# Fitting a nanobody to a Domibacillus sporulation protein

An isoleucine flanked by acidic neighbours marks this site on a sporulation protein from Domibacillus aminovorans. It sits on a strand with a glutamate two positions away on either side, offering a nanobody both greasy and charged surface.

Target sequence: MIRVFRSLIGSVSGKASINLTLDTNEFLPGEKVNGYFSIKGGSFKQQLNRLECDLVVTGKQKQAEELIGEGITILTSRSIDPHASSRIPFTFQLPNGLTPSSNVCQYRFRTKLTFSNGDKRVDHDQIKILTSKTENISS

Starting nanobody: QVQLVESGGGLVRTGGSLRLSCAASGSTFSSYIFKWYRQAPGLQREWIATIFISGKTRYASSVEGRFTGSRENEETVYLYLNNLEPEDTAVYYCEVFAVSEVRYYWGQGTQVTVSS

Modelled complex:
Amino acid sequence: MIRVFRSLIGSVSGKASINLTLDTNEFLPGEKVNGYFSIKGGSFKQQLNRLECDLVVTGKQKQAEELIGEGITILTSRSIDPHASSRIPFTFQLPNGLTPSSNVCQYRFRTKLTFSNGDKRVDHDQIKILTSKTENISS
Amino acid sequence: QVQLVESGGGLVRTGGSLRLSCAASGSTFSSYIFKWYRQAPGLQREWIATIFISGKTRYASSVEGRFTGSRENEETVYLYLNNLEPEDTAVYYCEVFAVSEVRYYWGQGTQVTVSS
């Protein structure tokens, strides 16, 4: 139904959503991250203009983020139909010399979805970078 | 504690080239992300390039195509300045982000002067 009255009554958020699903959330430096975005339409048709996903690091207080590496930027003019579901593959090559995660060094994928009406959605997905303990212990 | 050593500044004629370098060292192993900034007298410090851990680079539009950043190794980067114009005259700063500490360190800067 495209009549506005029923949509306004029946929707709590009414906006499309995005979720990043990864094959695993723990990695060694230099590994390839694989996963996909799930985009679910809201109560109204929206036009997606941009999807960005980058790896960032933040400190314990999470007051600021620093970009570690640019992941994906998709410029599009795709319509997202109400309640529709779609998937977009995701891959990201972790640098070989990446510092392991710690209490003060926390890595997150930051996903941004920008719609034609100016609406934005931002999500974070924390990952853990392990030490190369098998190789380090052997020495 | 990260220590930075910058070099390569100097006086060149319009159209000339310089290579700046920045070397970082610290007491604890860390990945480093290097950024280059410049500051002309009376102006705000301007970001000009980022050299990521992988060696990939990003540039400000004002220098793209003329400046090239490269990573020599984990601790040393270069910035090649080509086709210099008088407007490029500034103190050029290296900033390093030490990932293990989630902290920034700055160099003292190196002067680049481009004569007409």

Every structure and effect reported here comes from a computer prediction, with nothing measured. Numbering runs sequentially along each chain, without an antibody scheme.

The strand in question carries the target's Glu66, Ile68 and Glu70. Each trial changes the nanobody and compares it with the reference, the best design so far.

## Trial 1

In CDR1, Ser30 grazes the target's Thr99, while Phe97 in CDR3 rests against its Val57 and Glu66. Does changing serine 30 to proline and phenylalanine 97 to asparagine damage the interface?

Result: Yes, predicted binding suffers badly, and no reliable pose emerges. Asparagine gives up a broad nonpolar face and proline constrains the loop, so either could be responsible.

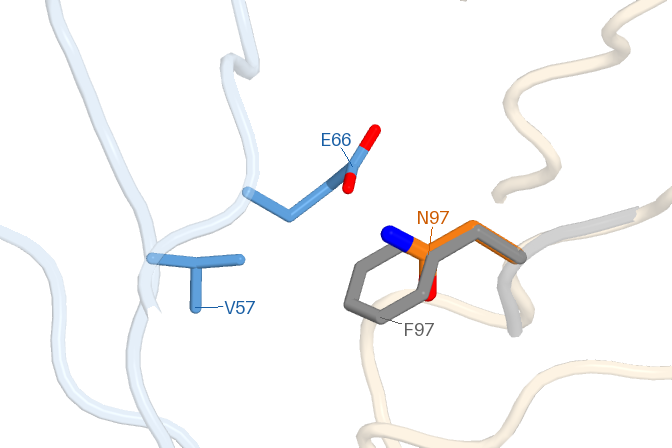
Phenylalanine 97 to asparagine, overlaid on the reference pose near the target's Val57 and Glu66, with the old side chain gray, the new one orange and the target blue. These views use one predicted model apiece and draw its polar contacts as dashes; a bond that most other predictions lack is treated as absent in the text.

## Trial 2

Phe52 in CDR2 lies along the target's Leu67, Ile68 and Gly69, and Tyr104 in CDR3 hydrogen-bonds to its Glu66. Do phenylalanine 52 to leucine and tyrosine 104 to phenylalanine weaken binding?

Result: Yes, the prediction falls sharply, leaving no dependable pose. Leucine may cover the strand less well than a flat ring, though the paired changes obscure the cause.

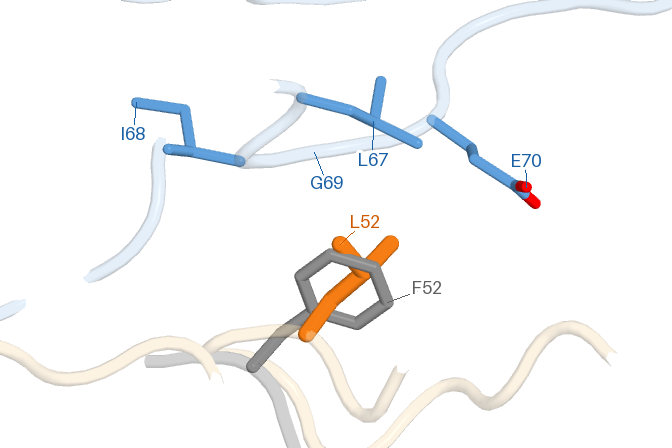
Phenylalanine 52 to leucine, beside the target's Leu67 through Glu70.

## Trial 3

Ile33 in CDR1 touches the target's Ile68, Phe52 covers the same strand, and Tyr104 meets its Glu66. Where does a variant with isoleucine 33 to phenylalanine, phenylalanine 52 to tyrosine and tyrosine 104 to histidine land?

Result: Far below the reference, with no convincing modelled complex. A ring at position 33 might crowd the target's Ile68, but no change is isolated.

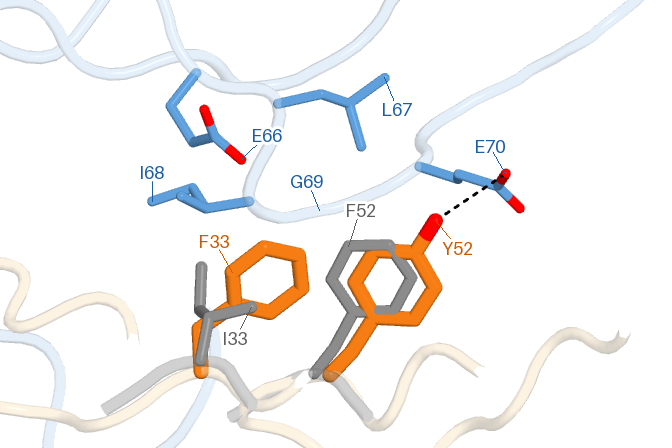
Phenylalanine 52 to tyrosine and isoleucine 33 to phenylalanine, along the target's Glu66 through Glu70.

## Trial 4

Ser31 in CDR1 hydrogen-bonds to the target's Gly97 backbone and Thr99, while Phe97 contacts its Val57 and Glu66. Do serine 31 to threonine and phenylalanine 97 to tyrosine reduce affinity?

Result: Yes, predicted affinity drops steeply and the pose becomes uncertain. An added methyl and hydroxyl seem modest, which suggests at least one position has little room.

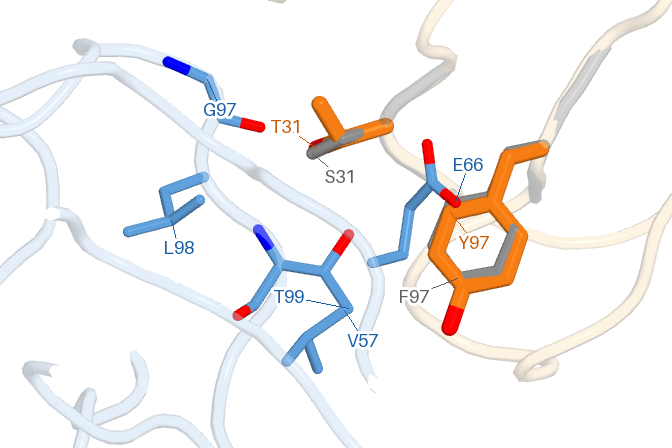
Serine 31 to threonine and phenylalanine 97 to tyrosine, overlaid near the target's Val57, Glu66 and Thr99.

## Trial 5

Arg58 in CDR2 forms a salt bridge with the target's Glu70, and Phe97 and Tyr104 both touch its Glu66. Do arginine 58 to methionine, phenylalanine 97 to threonine and tyrosine 104 to phenylalanine make the nanobody stick better?

Result: No, modelled binding is much worse, without a trustworthy pose. Losing the ring at 97 is a plausible cause, as is leaving the target's Glu70 without a polar partner.

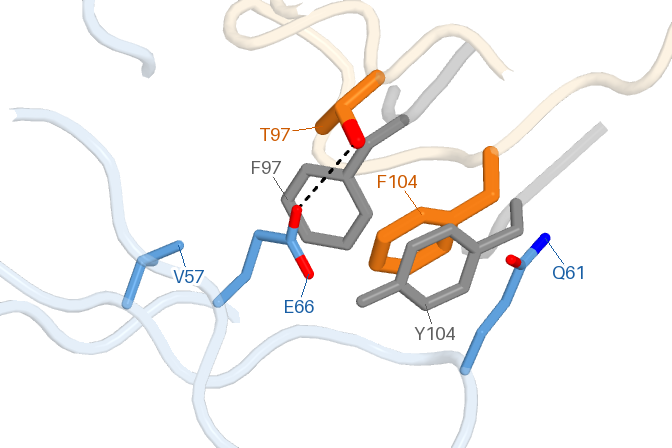
Tyrosine 104 to phenylalanine and phenylalanine 97 to threonine, near the target's Val57, Gln61 and Glu66.

## Trial 6

Phe29 in CDR1 brushes the target's Gly97, and Ile53 in CDR2 leans on its Pro95. Do phenylalanine 29 to leucine and isoleucine 53 to valine harm the interface?

Result: No, they benefit predicted binding, and this becomes the reference. Val53 keeps the contact with the target's Pro95, while Leu29 makes no lasting contact. Smaller side chains may settle more easily, but the contacts do not explain the gain.

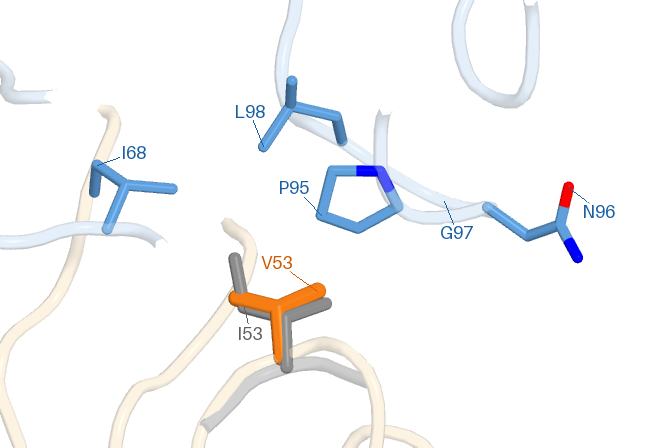
Isoleucine 53 to valine, near the target's Ile68 and Pro95.

## Trial 7

Leu29 stays clear of the target, whereas Val99 in CDR3 now nestles against its Ile68, Thr99 and Tyr107. Do leucine 29 to aspartate and valine 99 to serine weaken binding?

Result: Yes, severely in the prediction, which finds no firm pose. Serine offers little nonpolar surface, and a charge at 29 could disturb CDR1's own packing.

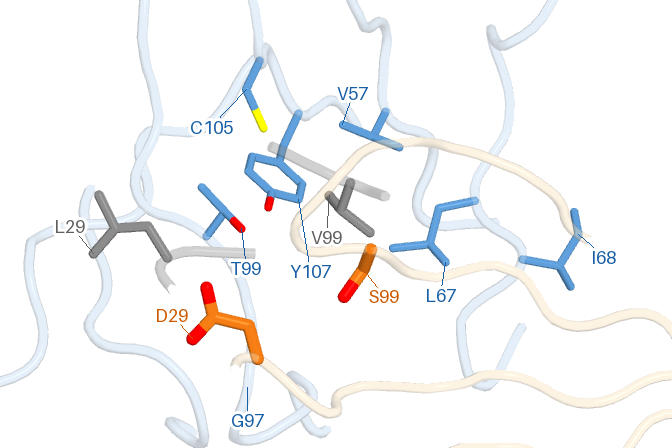
Valine 99 to serine and leucine 29 to aspartate, with the target's Ile68, Gly97, Thr99 and Tyr107.

## Trial 8

Ile33 touches the target's Ile68, Arg58 pairs with its Glu70, and Tyr104 bonds to its Glu66. Where do isoleucine 33 to valine, arginine 58 to asparagine and tyrosine 104 to serine put the design?

Result: Above the reference in predicted binding, so all three carry forward. Val33 still touches the target's Ile68, Asn58 hydrogen-bonds to its Glu70, and Ser104 has no steady partner.

Phe52 now reaches the target's Glu70 and Phe97 its Ile68, while Val99 leaves that isoleucine and Val102 leaves the target's Val104. Trimming may let the rings seat better. Neither the old salt bridge nor the tyrosine's hydrogen bond appears essential.

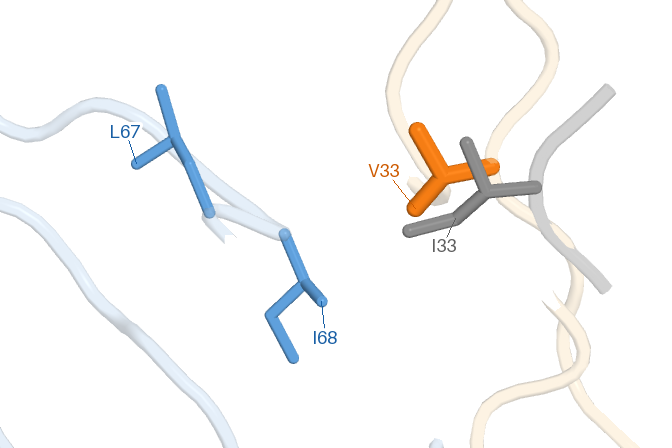
Isoleucine 33 to valine, beside the target's Leu67 and Ile68.

## Trial 9

Phe52 spans the target's Leu67 through Glu70, and Asn58 bonds to that glutamate. Ser100 in CDR3 skims the target's Thr99, Val104 and Cys105. Do phenylalanine 52 to tryptophan, asparagine 58 to serine and serine 100 to lysine lower affinity?

Result: Yes, expected affinity plunges, and the docking is unresolved. Tryptophan or lysine may be too large, or serine too short to reach the glutamate.

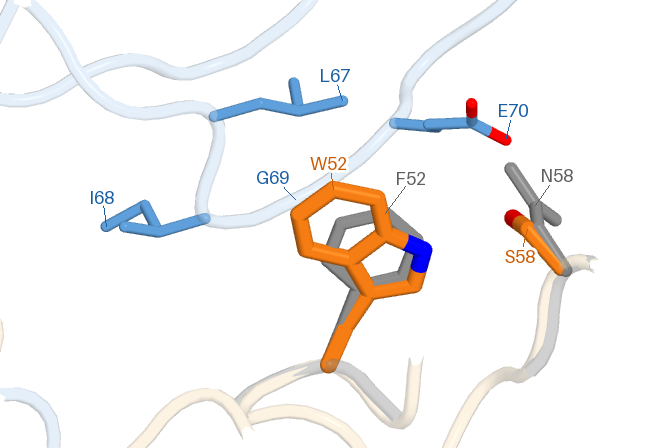
Phenylalanine 52 to tryptophan and asparagine 58 to serine, overlaid along the target's Leu67 through Glu70.

## Trial 10

Lys35 in CDR1 makes a salt bridge with the target's Glu66, and Val102 in CDR3 sits against its Thr58, Gly59 and Cys105. Do lysine 35 to arginine and valine 102 to asparagine improve the grip?

Result: No, computed binding is far poorer, with no clear pose. Arginine keeps the charge, so its shape or the loss of valine's nonpolar packing may be the problem.

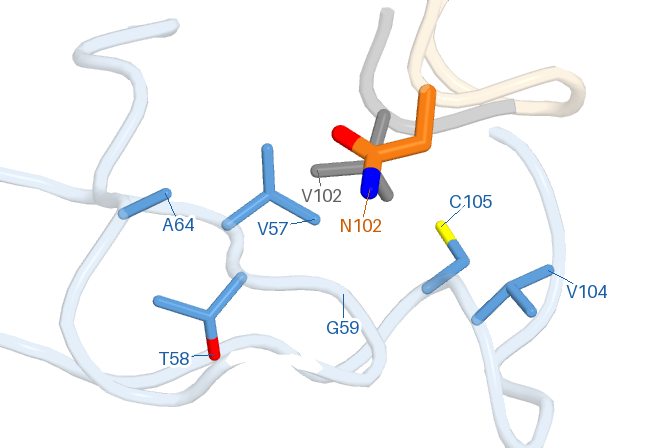
Valine 102 to asparagine, near the target's Thr58, Gly59 and Cys105.

## Trial 11

Ser31 bonds to the target's Gly97 and Thr99, Ser54 in CDR2 grazes its Pro95, and Val99 contacts its Tyr107. Do serine 31 to asparagine, serine 54 to asparagine and valine 99 to phenylalanine damage the interface?

Result: Yes, binding likely suffers greatly, and no credible pose is predicted. All three add bulk, with the ring at 99 perhaps the hardest to accommodate.

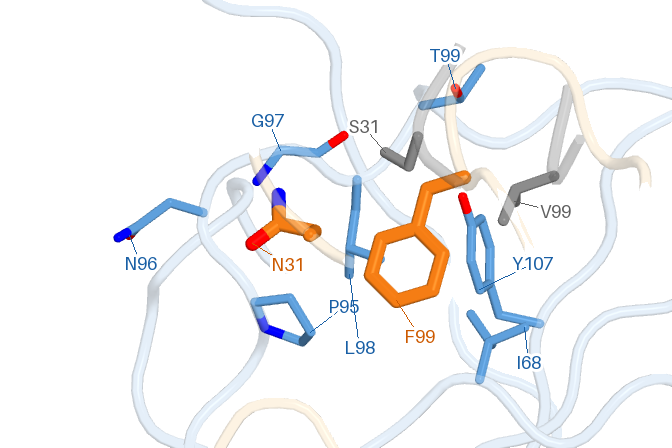
Valine 99 to phenylalanine and serine 31 to asparagine, near the target's Gly97, Thr99 and Tyr107.

## Trial 12

Phe52 covers the target's Ile68 strand, and Ser100 lightly touches its Thr99, Val104 and Cys105. Do phenylalanine 52 to arginine and serine 100 to tyrosine weaken binding?

Result: Yes, heavily, and the modelled pose is unreliable. Any attraction between arginine and the target's Glu70 may not repay the lost ring, and tyrosine could crowd CDR3.

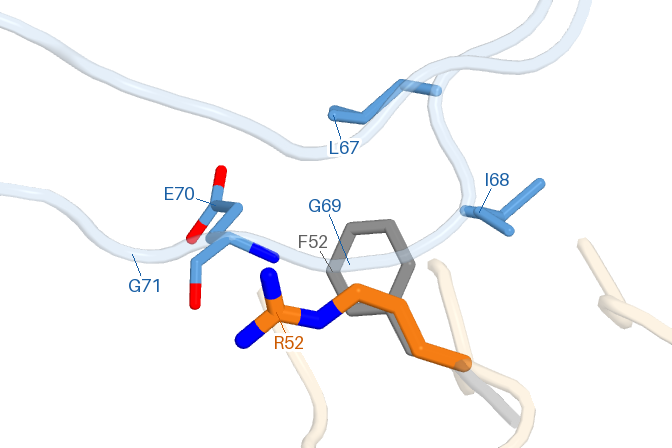
Phenylalanine 52 to arginine, overlaid along the target's Leu67 through Gly71.

## Trial 13

Phe52 and Phe97 both touch the target's Ile68, with Phe97 also meeting its Val57 and Glu66. Where does the variant with phenylalanine 52 to histidine and phenylalanine 97 to histidine fall?

Result: Far below the reference, lacking a secure predicted pose. Histidine is aromatic but smaller and more polar, so the pair probably shields this greasy surface poorly.

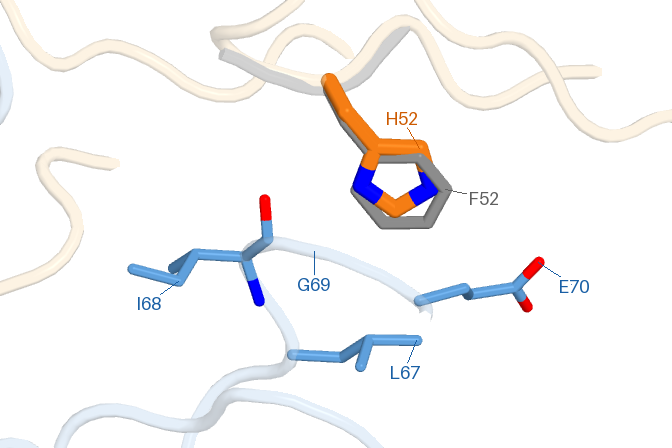
Phenylalanine 52 to histidine, overlaid beside the target's Leu67 through Glu70.

## Trial 14

Phe52 rests on the target's Leu67 through Glu70, while Ser54 only just reaches its Pro95. Do phenylalanine 52 to tyrosine and serine 54 to threonine reduce affinity?

Result: No, predicted affinity increases, giving a new reference. Tyr52 keeps the strand contacts and Thr54 meets the target's Phe92, plausibly through its added methyl. Val53 gains contact with the target's Ile68, and Lys56 with its Glu70.

The two changes share the credit. Tyrosine can evidently fit at 52, so its companions or the different background probably explain trial 3.

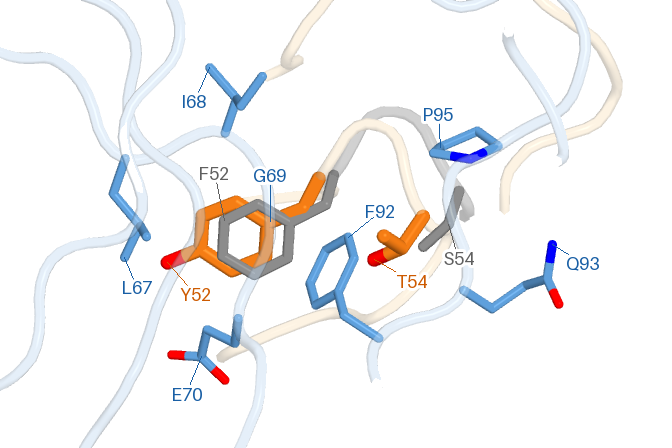
Phenylalanine 52 to tyrosine and serine 54 to threonine, with the target's Ile68, Glu70, Phe92 and Pro95.

## Trial 15

Ser31 bonds to the target's Gly97 and Thr99, and Thr54 touches its Phe92. Val53 contacts the target's Pro95 and Ile68, sharing a backbone hydrogen bond with the latter. Do serine 31 to asparagine, valine 53 to isoleucine and threonine 54 to serine tighten binding?

Result: No, predicted binding worsens, though a pose survives. Asn31 keeps most of the hydrogen bonding and touches the target's Leu98, and Ser100 settles against its Thr99.

However, Ile53 lacks the backbone bond, Ser54 loses steady contact, and Tyr52 leaves the target's Gly69. A looser CDR2 is the likely cost.

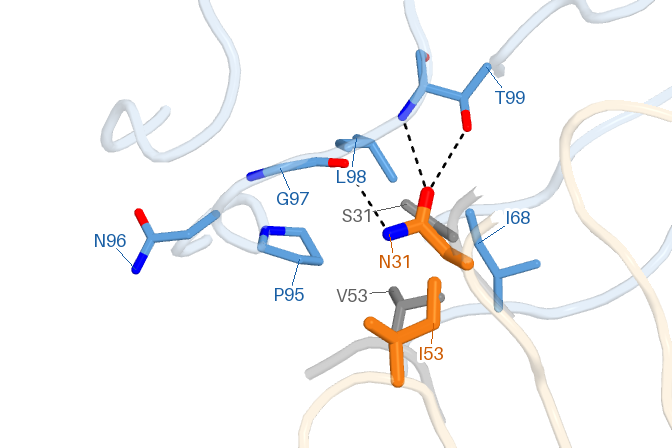
Serine 31 to asparagine and valine 53 to isoleucine, near the target's Ile68, Pro95, Gly97 and Thr99.

## Trial 16

Phe97 presses on the target's Val57, Glu66 and Ile68, while Ser100 brushes its Thr99, Val104 and Cys105. Do phenylalanine 97 to methionine and serine 100 to tyrosine hurt the interface?

Result: Yes, predicted binding collapses, along with confidence in the pose. Flexible methionine may be a poor substitute for a ring, although tyrosine at 100 also featured in trial 12's drop.

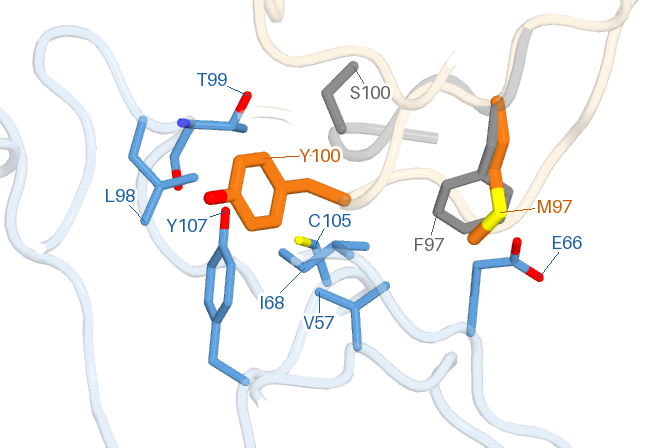
Serine 100 to tyrosine and phenylalanine 97 to methionine, overlaid near the target's Val57, Ile68, Thr99 and Cys105.

## Trial 17

Tyr52 lies across the target's Leu67 through Glu70, and Ser100 skims its Thr99, Val104 and Cys105. Do tyrosine 52 to arginine and serine 100 to asparagine weaken binding?

Result: Yes, by a wide predicted margin, with no settled pose. As in trial 12, removing the ring and enlarging position 100 remain competing explanations.

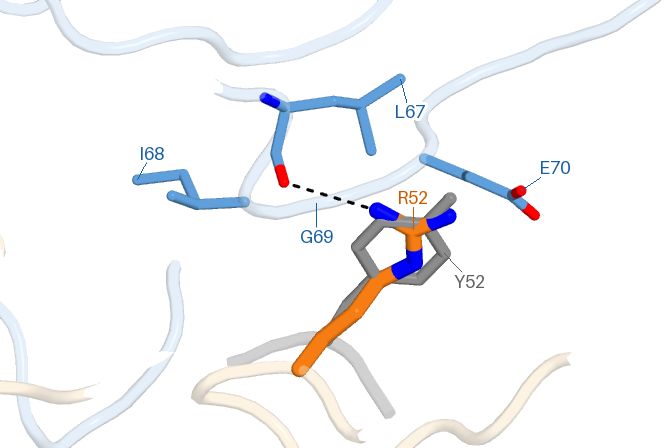
Tyrosine 52 to arginine, beside the target's Leu67 through Glu70.

## What this target wants

The best design comes from trial 14. It has a confidently predicted interface, far better than the starting one, and carries Leu29, Val33, Tyr52, Val53, Thr54, Asn58 and Ser104.

Final nanobody: QVQLVESGGGLVRTGGSLRLSCAASGSTLSSYVFKWYRQAPGLQREWIATIYVTGKTNYASSVEGRFTGSRENEETVYLYLNNLEPEDTAVYYCEVFAVSEVRSYWGQGTQVTVSS

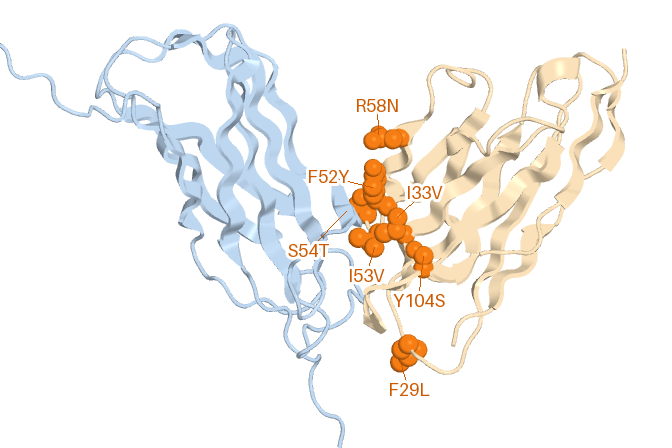
The final complex, with the target pale blue, the nanobody pale orange and changed side chains as orange spheres.

The predictions favor nonpolar cover around the target's Ile68: tyrosine or phenylalanine at nanobody position 52, phenylalanine at 97, and compact valines at 33 and 53. Thr54 extends this packing to the target's Phe92, while Val99 meets its Tyr107 and Val102 its Thr58, Gly59 and Cys105.

Polar partners complete the favored surface. Lys35 pairs with the target's Glu66, Lys56 and Asn58 engage its Glu70, and Ser31 hydrogen-bonds to its Gly97 and Thr99. Nanobody position 104 can be small.

Because changes always come in groups, the warnings are inferences. The predictions argue against replacing Phe97 or Val99, enlarging Ser100, and putting leucine, histidine, tryptophan or arginine at 52.